# Mutating an antibody against a DUF4783 protein

The target is a DUF4783 domain-containing protein from Hymenobacter.

Target (residues unprefixed): MKNLLLLFVLLPSFGAWAQVPSKLEEEKAKQAVRADIEKRASARRMIYQPGEFQTSLYANTEQKADLAGSIVVVHSFQVKDSTDVRRPYQVSYLVTAAGQVYVQEVVTPRR

Starting Fv (heavy chain H:, light chain L:, each numbered sequentially): VH: EVQLVESGGGLVQPGGSLRLSCAASGFTFSDELTHWVRQAPGKGLEWVGWIDLDEGYTDYADSVKGRFTISADTSKNTAYLQMNSLRAEDTAVYYCARQGVKSSYWGQGTLVTVSS VL: DIQMTQSPSSLSASVGDRVTITCRASQDINRNLAWYQQKPGKAPKLLIYSAFNRASGVPSRFSGSGSGTDFTLTISSLQPEDFATYYCQQSEFLILTFGQGTKVEIK

The predicted pose of the binder on its target:
Amino acid sequence: MKNLLLLFVLLPSFGAWAQVPSKLEEEKAKQAVRADIEKRASARRMIYQPGEFQTSLYANTEQKADLAGSIVVVHSFQVKDSTDVRRPYQVSYLVTAAGQVYVQEVVTPRR
Amino acid sequence: EVQLVESGGGLVQPGGSLRLSCAASGFTFSDELTHWVRQAPGKGLEWVGWIDLDEGYTDYADSVKGRFTISADTSKNTAYLQMNSLRAEDTAVYYCARQGVKSSYWGQGTLVTVSS
Amino acid sequence: DIQMTQSPSSLSASVGDRVTITCRASQDINRNLAWYQQKPGKAPKLLIYSAFNRASGVPSRFSGSGSGTDFTLTISSLQPEDFATYYCQQSEFLILTFGQGTKVEIK
């Protein structure tokens, strides 16, 4: 069994349940992340195979206005190239209210 | 205390083979990839490949695919770089490195010279 | 695959100067960019990861910026120990490419 990294995004001191995005916000953020990865994988002639998503609200502890309402998306996925090489990948993304997708952290899977 | 030590460098003729070792100690966290990075004399850094010690996945730079193989012996906490069909352009100091999220650990390097 | 081009390839500066080094990726790499410092005869040292974040123990005079294809490393007030070669490195999909390096020399 692979060791799954638990949600490792630093959450604010508020309760975790208060940090859940709406279902609509969640689905839009997931779609933005999928689209970003599909574009990048296609540019490298790789096939994207999506896995699990986990979402939460971004704490924005530095109170940056352009990050207000952002959603953290932790996503596990694989990319394959023409040599059929498997590349496991887990990435934490920040999706802004404007729909911009930024990589926060890359983690490799473990046993 | 984290420590990486490369060994196995030396002089080899073109077309020859050589195996490098990267022995690790002091690591308490094992979700990091082990990388091989090389640097030709007076030149920049070039990524060679990585291995996931726990799962055994590997990947390689195009310049070495098919000629180099990365493997590991987890019981010895050691990664290996098997280099075959060596060419003059493979002459470099070879580093192993383990990269965490906020830090990296590198060995001192081992010199490989490919020359007739 | 993805090529990383640093500019300038070398520069001369004095202690106290503000130094800016740029790195351009041939394709959008989001924030999958790191900066390394290397002194002669030594292994590289990680300075910046994910384009913006300082690695452990890195002084606050080092900062990174950029996203997509254009990235910058800034040293706000150059110190004697900062004379070194600097490399950017992209890591999208765990395929790594280094820039060719920027040598920072004492004027």
């Amino acid at each position: 069994m692979k060791n799954l990294l638990l949600l490792f995004v630093l959450l604010p001191s508020f309760g975790a349940w208060a940090q859940v995005p709406s279902k609509l916000e969640e689905e839009k953020a997931k779609q933005a992340v999928r689209a970003d990865i599909e574009k990048r994988a296609s540019a490298r002639r790789m096939i994207y195979q999506p896995g699990e998503f986990q979402t939460s609200l971004y704490a924005n502890t530095e109170q940056k206005a352009d990050l207000a309402g952002s959603i953290v998306v932790v996503h596990s996925f694989q990319v394959k190239d023409s040599t059929d090489v498997r590349r496991p990948y887990q990435v934490s993304y920040l999706v802004t209210a404007a729909g911009q997708v930024y990589v926060q952290e890359v983690v490799t899977p473990r046993r | 205390e984290v420590q990486l030590v490369e060994s196995g460098g030396g002089l080899v003729q073109p077309g020859g083979s050589l195996r490098l070792s990267c022995a690790a100690s002091g690591f308490t966290f094992s979700d990091e990839l082990t990388h091989w990075v090389r640097q030709a004399p007076g030149k920049g850094l070039e990524w060679v490949g990585w291995i996931d010690l726990d799962e055994g996945y590997t990947d390689y730079a195009d310049s070495v695919k098919g000629r180099f193989t990365i493997s590991a012996d987890t019981s010895k906490n050691t990664a290996y770089l098997q280099m075959n069909s060596l060419r003059a352009e493979d002459t470099a100091v070879y580093y192993c490195a383990r990269q965490g999220v906020k830090s990296s650990y590198w060995g001192q390097g081992t010199l490989v010279t490919v020359s007739s | 695959d993805i090529q990383m081009t640093q500019s300038p390839s070398s520069l001369s500066a004095s202690v106290g100067d503000r130094v800016t080094i740029t790195c351009r990726a041939s394709q959008d790499i989001n924030r999958n960019l790191a900066w390394y410092q290397q002194k002669p005869g030594k292994a590289p040292k990680l300075l910046i990861y994910s384009a913006f974040n300082r690695a452990s123990g890195v002084p606050s005079r080092f900062s990174g910026s950029g996203s997509g294809t254009d990235f910058t490393l800034t040293i706000s007030s150059l110190q004697p120990e900062d004379f070194a070669t600097y490399y950017c490195q992209q890591s999208e999909f765990l395929i790594l490419t280094f820039g060719q390096g920027t040598k920072v020399e004492i004027k």

All structures and binding effects here are computed predictions, not experimental measurements.

## The helix face and the Arg87–Tyr89 strand

H:Ser30 has no stable target contact, while L:Glu92 forms salt bridges with Arg40 and Arg44. Would you keep or drop a mutant carrying H:Ser30→Trp and L:Glu92→Asp?

Keep it; predicted binding improves, making this the baseline for further mutations. L:Asp92 retains both bridges, L:Asn30 gains a hydrogen bond to Asp36, and H:Trp30 only grazes Arg110. The shorter acid may seat the light chain better, though either mutation could be responsible.

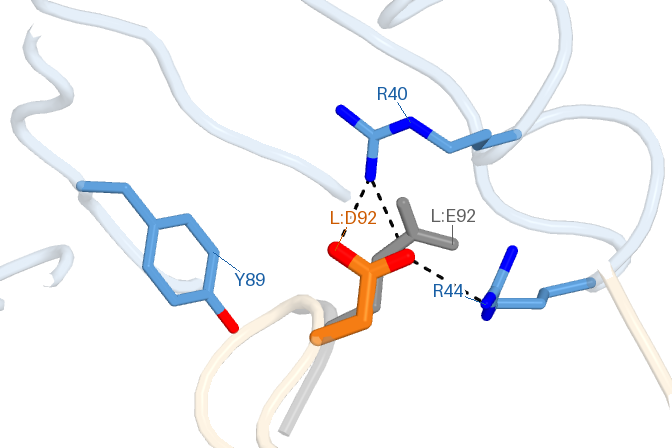
L:Glu92→Asp beside Arg40, Arg44 and Tyr89, with the old side chain gray, the new one orange and target residues blue. Dashes in these pictures mark polar contacts in a single prediction; only those that persist from model to model count as bonds in the text.

H:Asp59 pairs with Arg87, and L:Asn30 hydrogen-bonds to Asp36 and the backbones of Val101 and Val103. If we swap in H:Asp59→Tyr and L:Asn30→Asp, does the binder hold on any differently?

Yes, its predicted hold is far weaker, so the baseline stays. No reliable pose emerges. Plausibly, tyrosine forfeits the charge pair, while aspartate loses the amide's hydrogen-bond donor and repels Asp36.

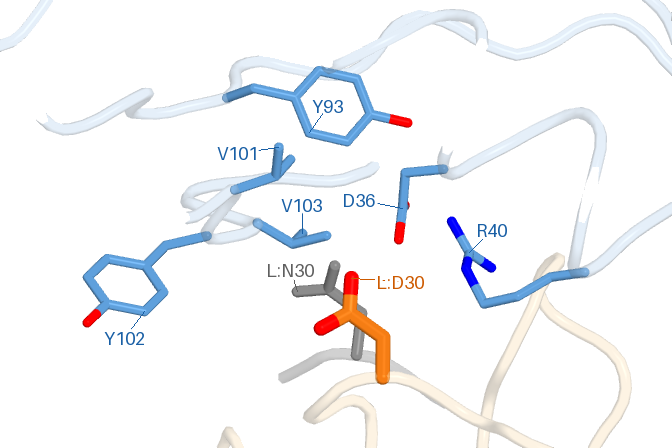
L:Asn30→Asp near Asp36, Arg40, Val101 and Val103.

H:Leu33 rests on Pro109, H:Val101 touches Met1, and L:Asp92 bridges Arg40 and Arg44. Can H:Leu33→Val, H:Val101→Asp and L:Asp92→Phe together be regarded as beneficial?

No, they are predicted to be highly detrimental. The mutant cannot be placed confidently, so contacts cannot identify a cause. Phenylalanine may be too bulky and nonpolar beside the arginines.

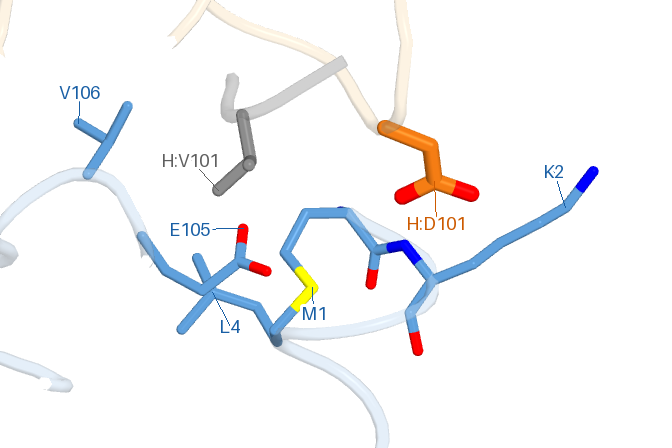
H:Val101→Asp overlaid on the earlier pose, near Met1, Glu105 and Val106.

H:Asp59 forms a salt bridge with Arg87, and L:Leu94 lies against Tyr89 and Pro109. Do H:Asp59→Glu and L:Leu94→Ala reduce affinity?

Yes, predicted affinity falls sharply. The pose shifts, with H:Glu59 keeping the bridge but L:Ala94 scarcely reaching Tyr89. Lost hydrophobic packing is the likelier cause, although the longer acid may contribute.

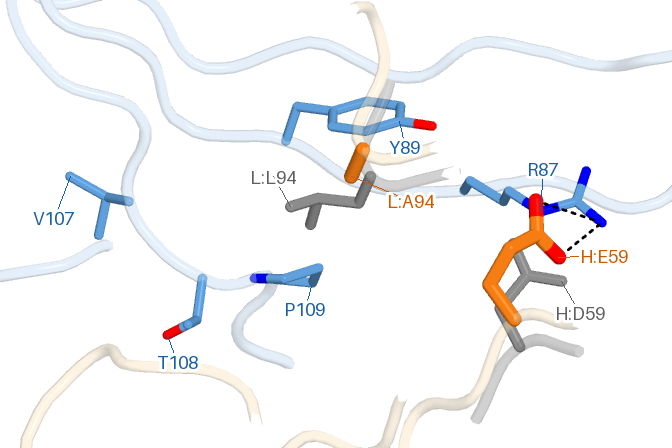
L:Leu94→Ala and H:Asp59→Glu with Arg87, Tyr89 and Pro109.

Next to the arginine-bound L:Asp92, L:Phe93 sits among Ile37, Arg40, Ala41, Arg44, Met46, Phe77, Val79 and Tyr89. Where does a mutant with L:Asp92→Phe and L:Phe93→His land relative to the baseline?

Far below it in predicted binding, and without a dependable pose. The smaller, more polar histidine probably suits this largely hydrophobic pocket poorly, but L:Phe92 is also suspect.

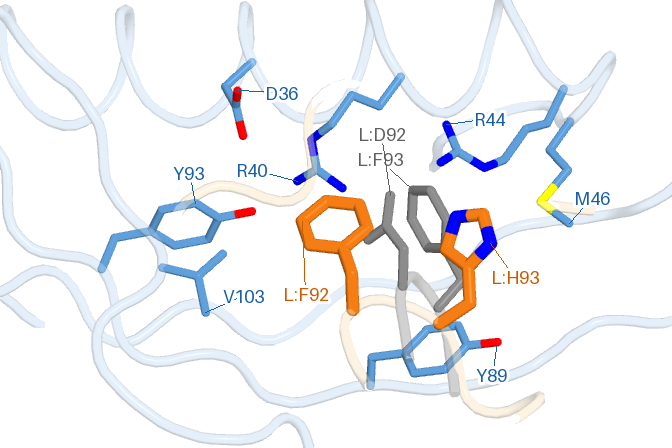
L:Phe93→His and L:Asp92→Phe overlaid on the earlier pose, near Arg40, Arg44, Met46 and Tyr89.

## Along the strand from Gln100 toward Thr108

H:Asp31 just brushes Arg110, and L:Asn32 rests on Val103. Could H:Asp31→Asn and L:Asn32→Thr give a tighter hold?

Yes, the modelled hold tightens, and both join the baseline. L:Thr32 still meets Val103, and H:Asn31 grazes Val107 and Arg110. The pose shifts so that H:Trp50 and H:Asp52 engage Thr108 while H:Glu55 pairs with Arg110, suggesting an indirect benefit.

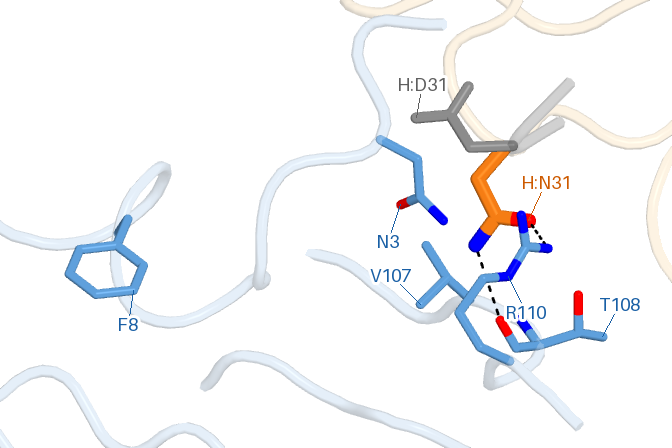
H:Asp31→Asn near Val107, Thr108 and Arg110.

H:Leu33 lightly touches Thr108, L:Arg31 lies against Tyr102 and hydrogen-bonds to it, and L:Phe52 has no regular partner. Would you keep or drop H:Leu33→Ile, L:Arg31→Phe and L:Phe52→Ser?

Keep them; computed binding improves, and this becomes the baseline. L:Phe31 spreads across Gln100 and Tyr102, while the other mutated positions remain peripheral. Elsewhere, H:Trp50 reaches Tyr89 and the H:Thr58 backbone bonds to Arg87. A flat ring may suit the strand surface, though its effect is not isolated.

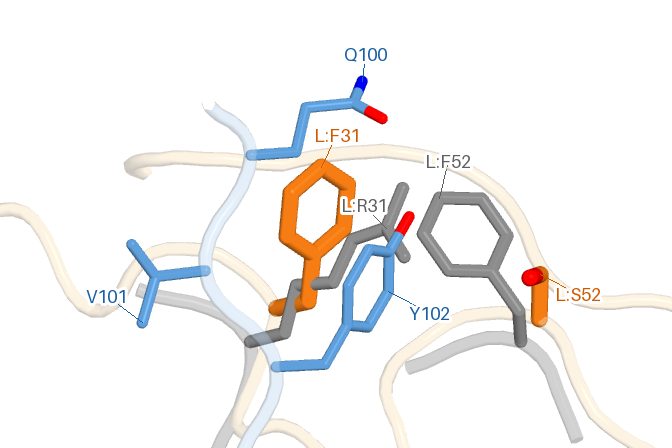
L:Arg31→Phe and L:Phe52→Ser near Gln100 and Tyr102, with the old binder overlaid on the new pose.

H:Trp30 now lacks a lasting contact, whereas L:Phe31 covers Gln100 and Tyr102. If we swap in H:Trp30→Met and L:Phe31→Ile, does the hold change?

Yes, it is predicted to loosen greatly. H:Met30 is likewise unengaged, and L:Ile31 touches Tyr102 alone. The heavy chain's recently gained contacts with Tyr89 and Arg87 also disappear. A branched side chain probably cannot replace the ring's broad face.

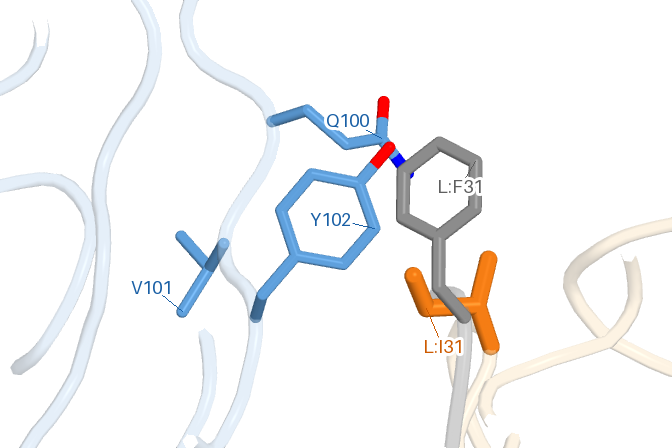
L:Phe31→Ile beside Gln100, Val101 and Tyr102.

In the baseline, L:Thr32 hydrogen-bonds to Arg40, and L:Leu94 nestles against Tyr89 and Val106. Can L:Thr32→His with L:Leu94→Tyr be regarded as beneficial?

No, the pair is predicted to be detrimental. L:His32 bonds to Asp36 and leans on Arg40, while L:Tyr94 keeps Tyr89 but loses Val106. The larger rings may drive the accompanying pose shift, which separates H:Trp50 and H:Asp52 from Thr108.

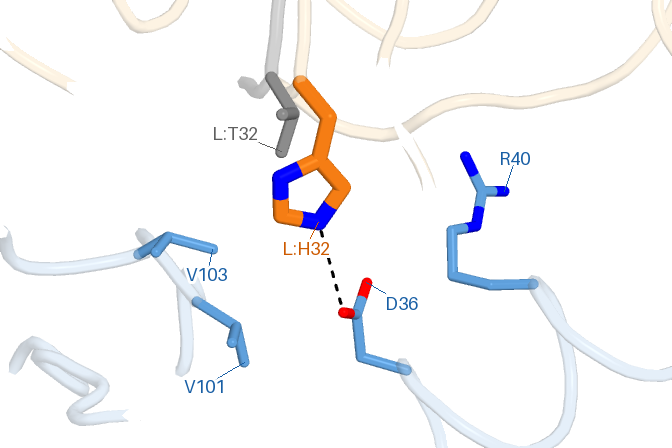
L:Thr32→His near Asp36, Arg40 and Val103.

H:Asp52 hydrogen-bonds to Thr108, as L:Thr32 does to Arg40. Do H:Asp52→Trp and L:Thr32→Glu reduce affinity?

Yes, computed affinity drops steeply. H:Trp52 contacts Pro88, Tyr89 and Thr108, apparently displacing H:Trp50, while L:Glu32 bonds to the Val103 backbone instead of Arg40. The new contacts seem a poor exchange for those the smaller residues allow.

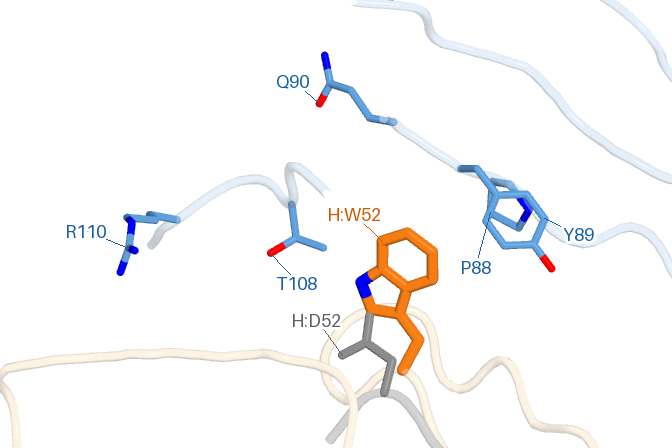
H:Asp52→Trp beside Pro88, Tyr89 and Thr108.

H:Glu32 has no persistent target partner, and H:Val101 now lies on Val103 and Gln104. Where does a mutant with H:Glu32→Asp and H:Val101→Lys land?

About on par in predicted binding, so the baseline is retained. Neither new side chain settles on the target, but H:Lys102 pairs with Glu62 and H:Trp30 meets Glu105. Either the valine's packing matters little or these gains offset its loss.

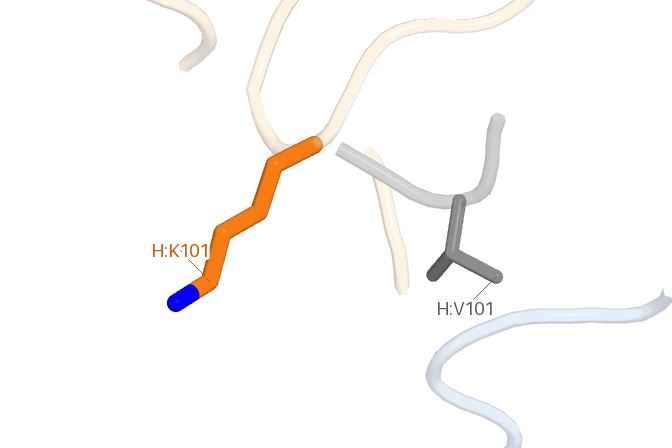
H:Val101→Lys with the old binder overlaid on the new pose and no target residue near enough to draw.

## The helix-side pocket and the surrounding patches

H:Asn31 skims Glu105 and Val107, H:Asp54 has no stable contact, and L:Phe93 fills its pocket while its backbone bonds to Tyr89. Could H:Asn31→Val, H:Asp54→Asn and L:Phe93→Lys tighten the hold?

No, a much looser hold is predicted, with no trustworthy pose. Burying a charge among Ile37, Phe77 and Val79 is the most plausible cost, though the heavy-chain mutations cannot be excluded.

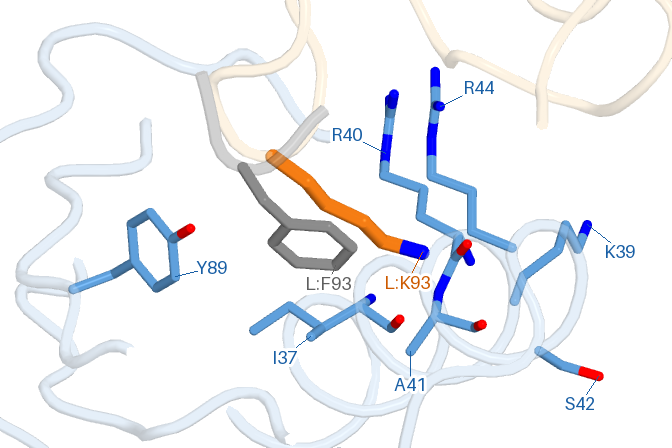
L:Phe93→Lys overlaid on the earlier pose, near Ile37, Arg40, Ala41, Arg44 and Tyr89.

H:Tyr57 rests on Pro88 and Thr108, the H:Thr58 backbone bonds to Arg87, and L:Asp28 pairs with Lys39. Would you keep or drop H:Tyr57→Arg, H:Thr58→Asp and L:Asp28→Glu?

Drop them; predicted binding suffers badly. L:Glu28 preserves the salt bridge and H:Arg57 the packing, but the arginine sits near Arg111, and H:Asp58 loses the backbone bond. Charge repulsion and that lost bond may both contribute.

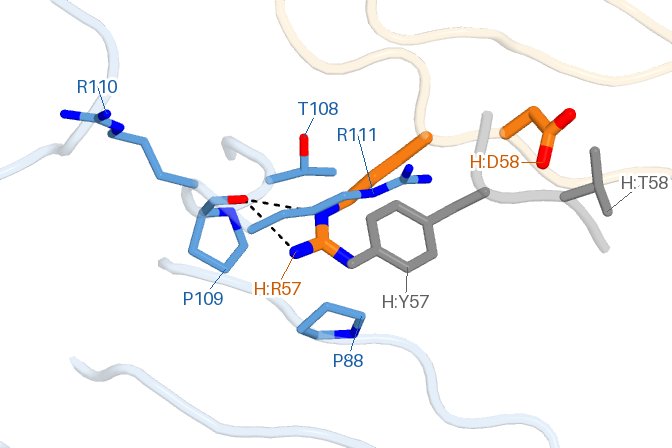
H:Tyr57→Arg and H:Thr58→Asp with Pro88, Thr108 and Arg111.

L:Asn30 bonds to Asp36, L:Asp92 both lies against and pairs with Arg40 and Arg44, and L:Leu94 touches Tyr89 and Val106. If we swap in L:Asn30→Lys, L:Asp92→Glu and L:Leu94→Met, does the binder hold on differently?

Yes, it loses much of its modelled hold. L:Lys30 pairs with Asp36 but brings positive charge close to Arg40. L:Glu92 keeps the bridges without the packing, and L:Met94 retains leucine's partners. Repulsion and a less snug fit could explain the decline.

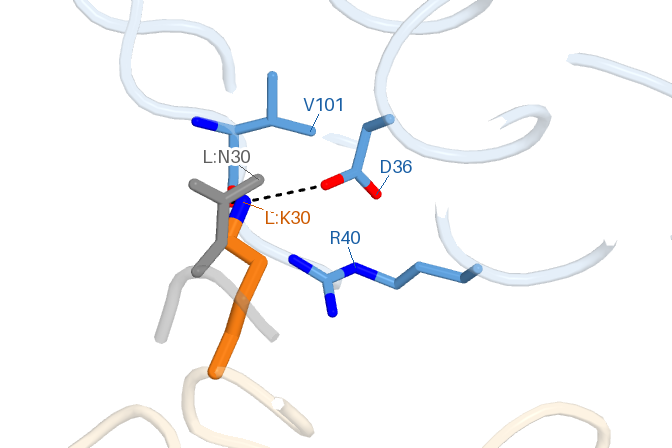
L:Asn30→Lys near Asp36, Arg40 and Val101.

H:Asp59 pairs with Arg87 despite lying near Asp81, and L:Phe31 covers Gln100 and Tyr102. Can H:Asp59→Ser with L:Phe31→His be considered beneficial?

No, the predicted effect is strongly detrimental. H:Ser59 touches Arg87 without a salt bridge, while L:His31 keeps both partners and adds a hydrogen bond to Tyr102. The missing bridge, the cost of desolvating a more polar ring, or both may outweigh that bond.

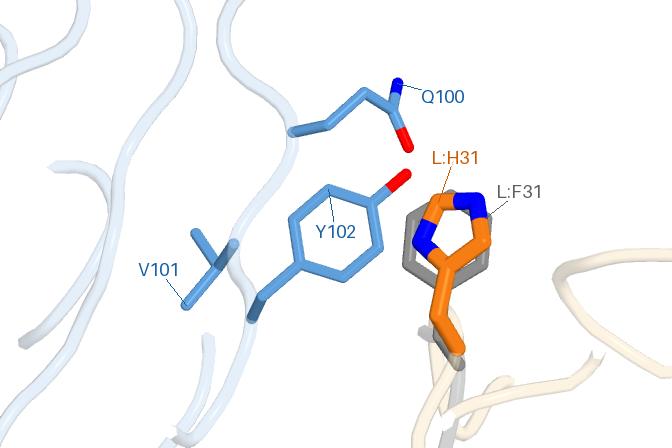
L:Phe31→His beside Gln100, Val101 and Tyr102.

L:Gln90 only grazes Arg40 and Arg44, the salt-bridge partners of L:Asp92. Do L:Gln90→Asn and L:Asp92→Thr reduce affinity?

No, predicted affinity seems steady, and the baseline stays. L:Asn90 remains marginal, while L:Thr92 lies against both arginines and hydrogen-bonds to Arg40. A compact polar side chain may matter more here than negative charge.

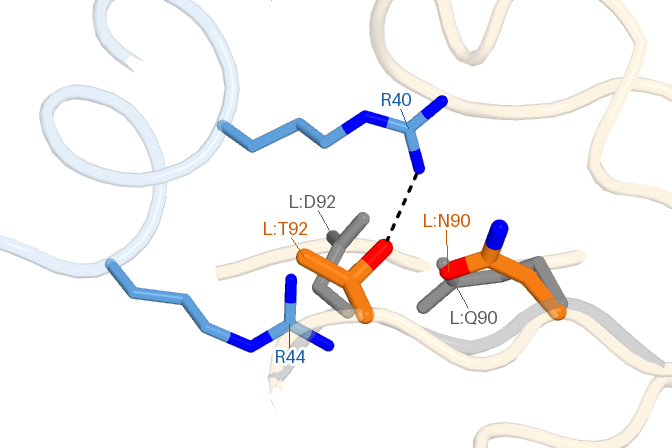
L:Asp92→Thr and L:Gln90→Asn with Arg40 and Arg44.

L:Leu94 contacts Tyr89 and Val106, and L:Ile95 leans on Arg44. Where does a mutant with L:Leu94→Phe and L:Ile95→Leu land relative to the baseline?

Far below it in predicted binding. The pose is too uncertain to assign contacts. Both positions remain hydrophobic, which suggests that shape matters next to the pocket.

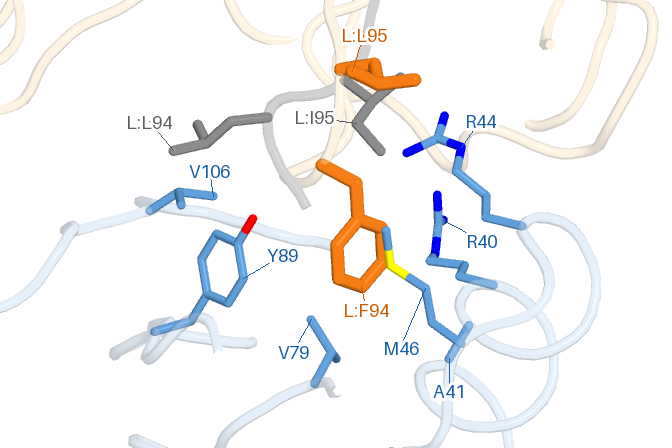
L:Leu94→Phe and L:Ile95→Leu near Arg44, Tyr89 and Val106.

## The whole interface

The best design carries H:Ser30→Trp, H:Asp31→Asn, H:Leu33→Ile, L:Arg31→Phe, L:Asn32→Thr, L:Phe52→Ser and L:Glu92→Asp. Its interface is confidently modelled, and its predicted binding is far better than that of the starting Fv.

Its sequence: VH: EVQLVESGGGLVQPGGSLRLSCAASGFTFWNEITHWVRQAPGKGLEWVGWIDLDEGYTDYADSVKGRFTISADTSKNTAYLQMNSLRAEDTAVYYCARQGVKSSYWGQGTLVTVSS VL: DIQMTQSPSSLSASVGDRVTITCRASQDINFTLAWYQQKPGKAPKLLIYSASNRASGVPSRFSGSGSGTDFTLTISSLQPEDFATYYCQQSDFLILTFGQGTKVEIK

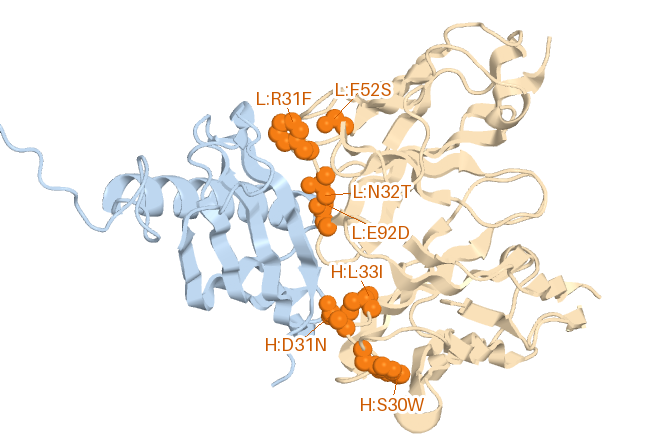
The final complex, with the target pale blue, the binder pale orange and side chains that differ from the start as orange spheres.

Because the mutations come in groups, preferences at single positions are inferences. On the light chain, the predictions favor L:Phe93 in the hydrophobic pocket, L:Leu94 against Tyr89 and Val106, and a nonpolar ring at L:31 over Gln100 and Tyr102. Along the charged helix they favor compact polar residues: L:Asn30, L:Thr32, and aspartate or threonine at L:92.

On the heavy chain, they favor H:Trp50, H:Asp52 and H:Tyr57 around Thr108, with a short acid at H:59 facing Arg87. They disfavor polar or charged replacements for L:Phe93, reshaping L:Leu94, extra bulk at L:32, L:92 or H:52, and new like charges beside Asp36, Arg40 or Arg111.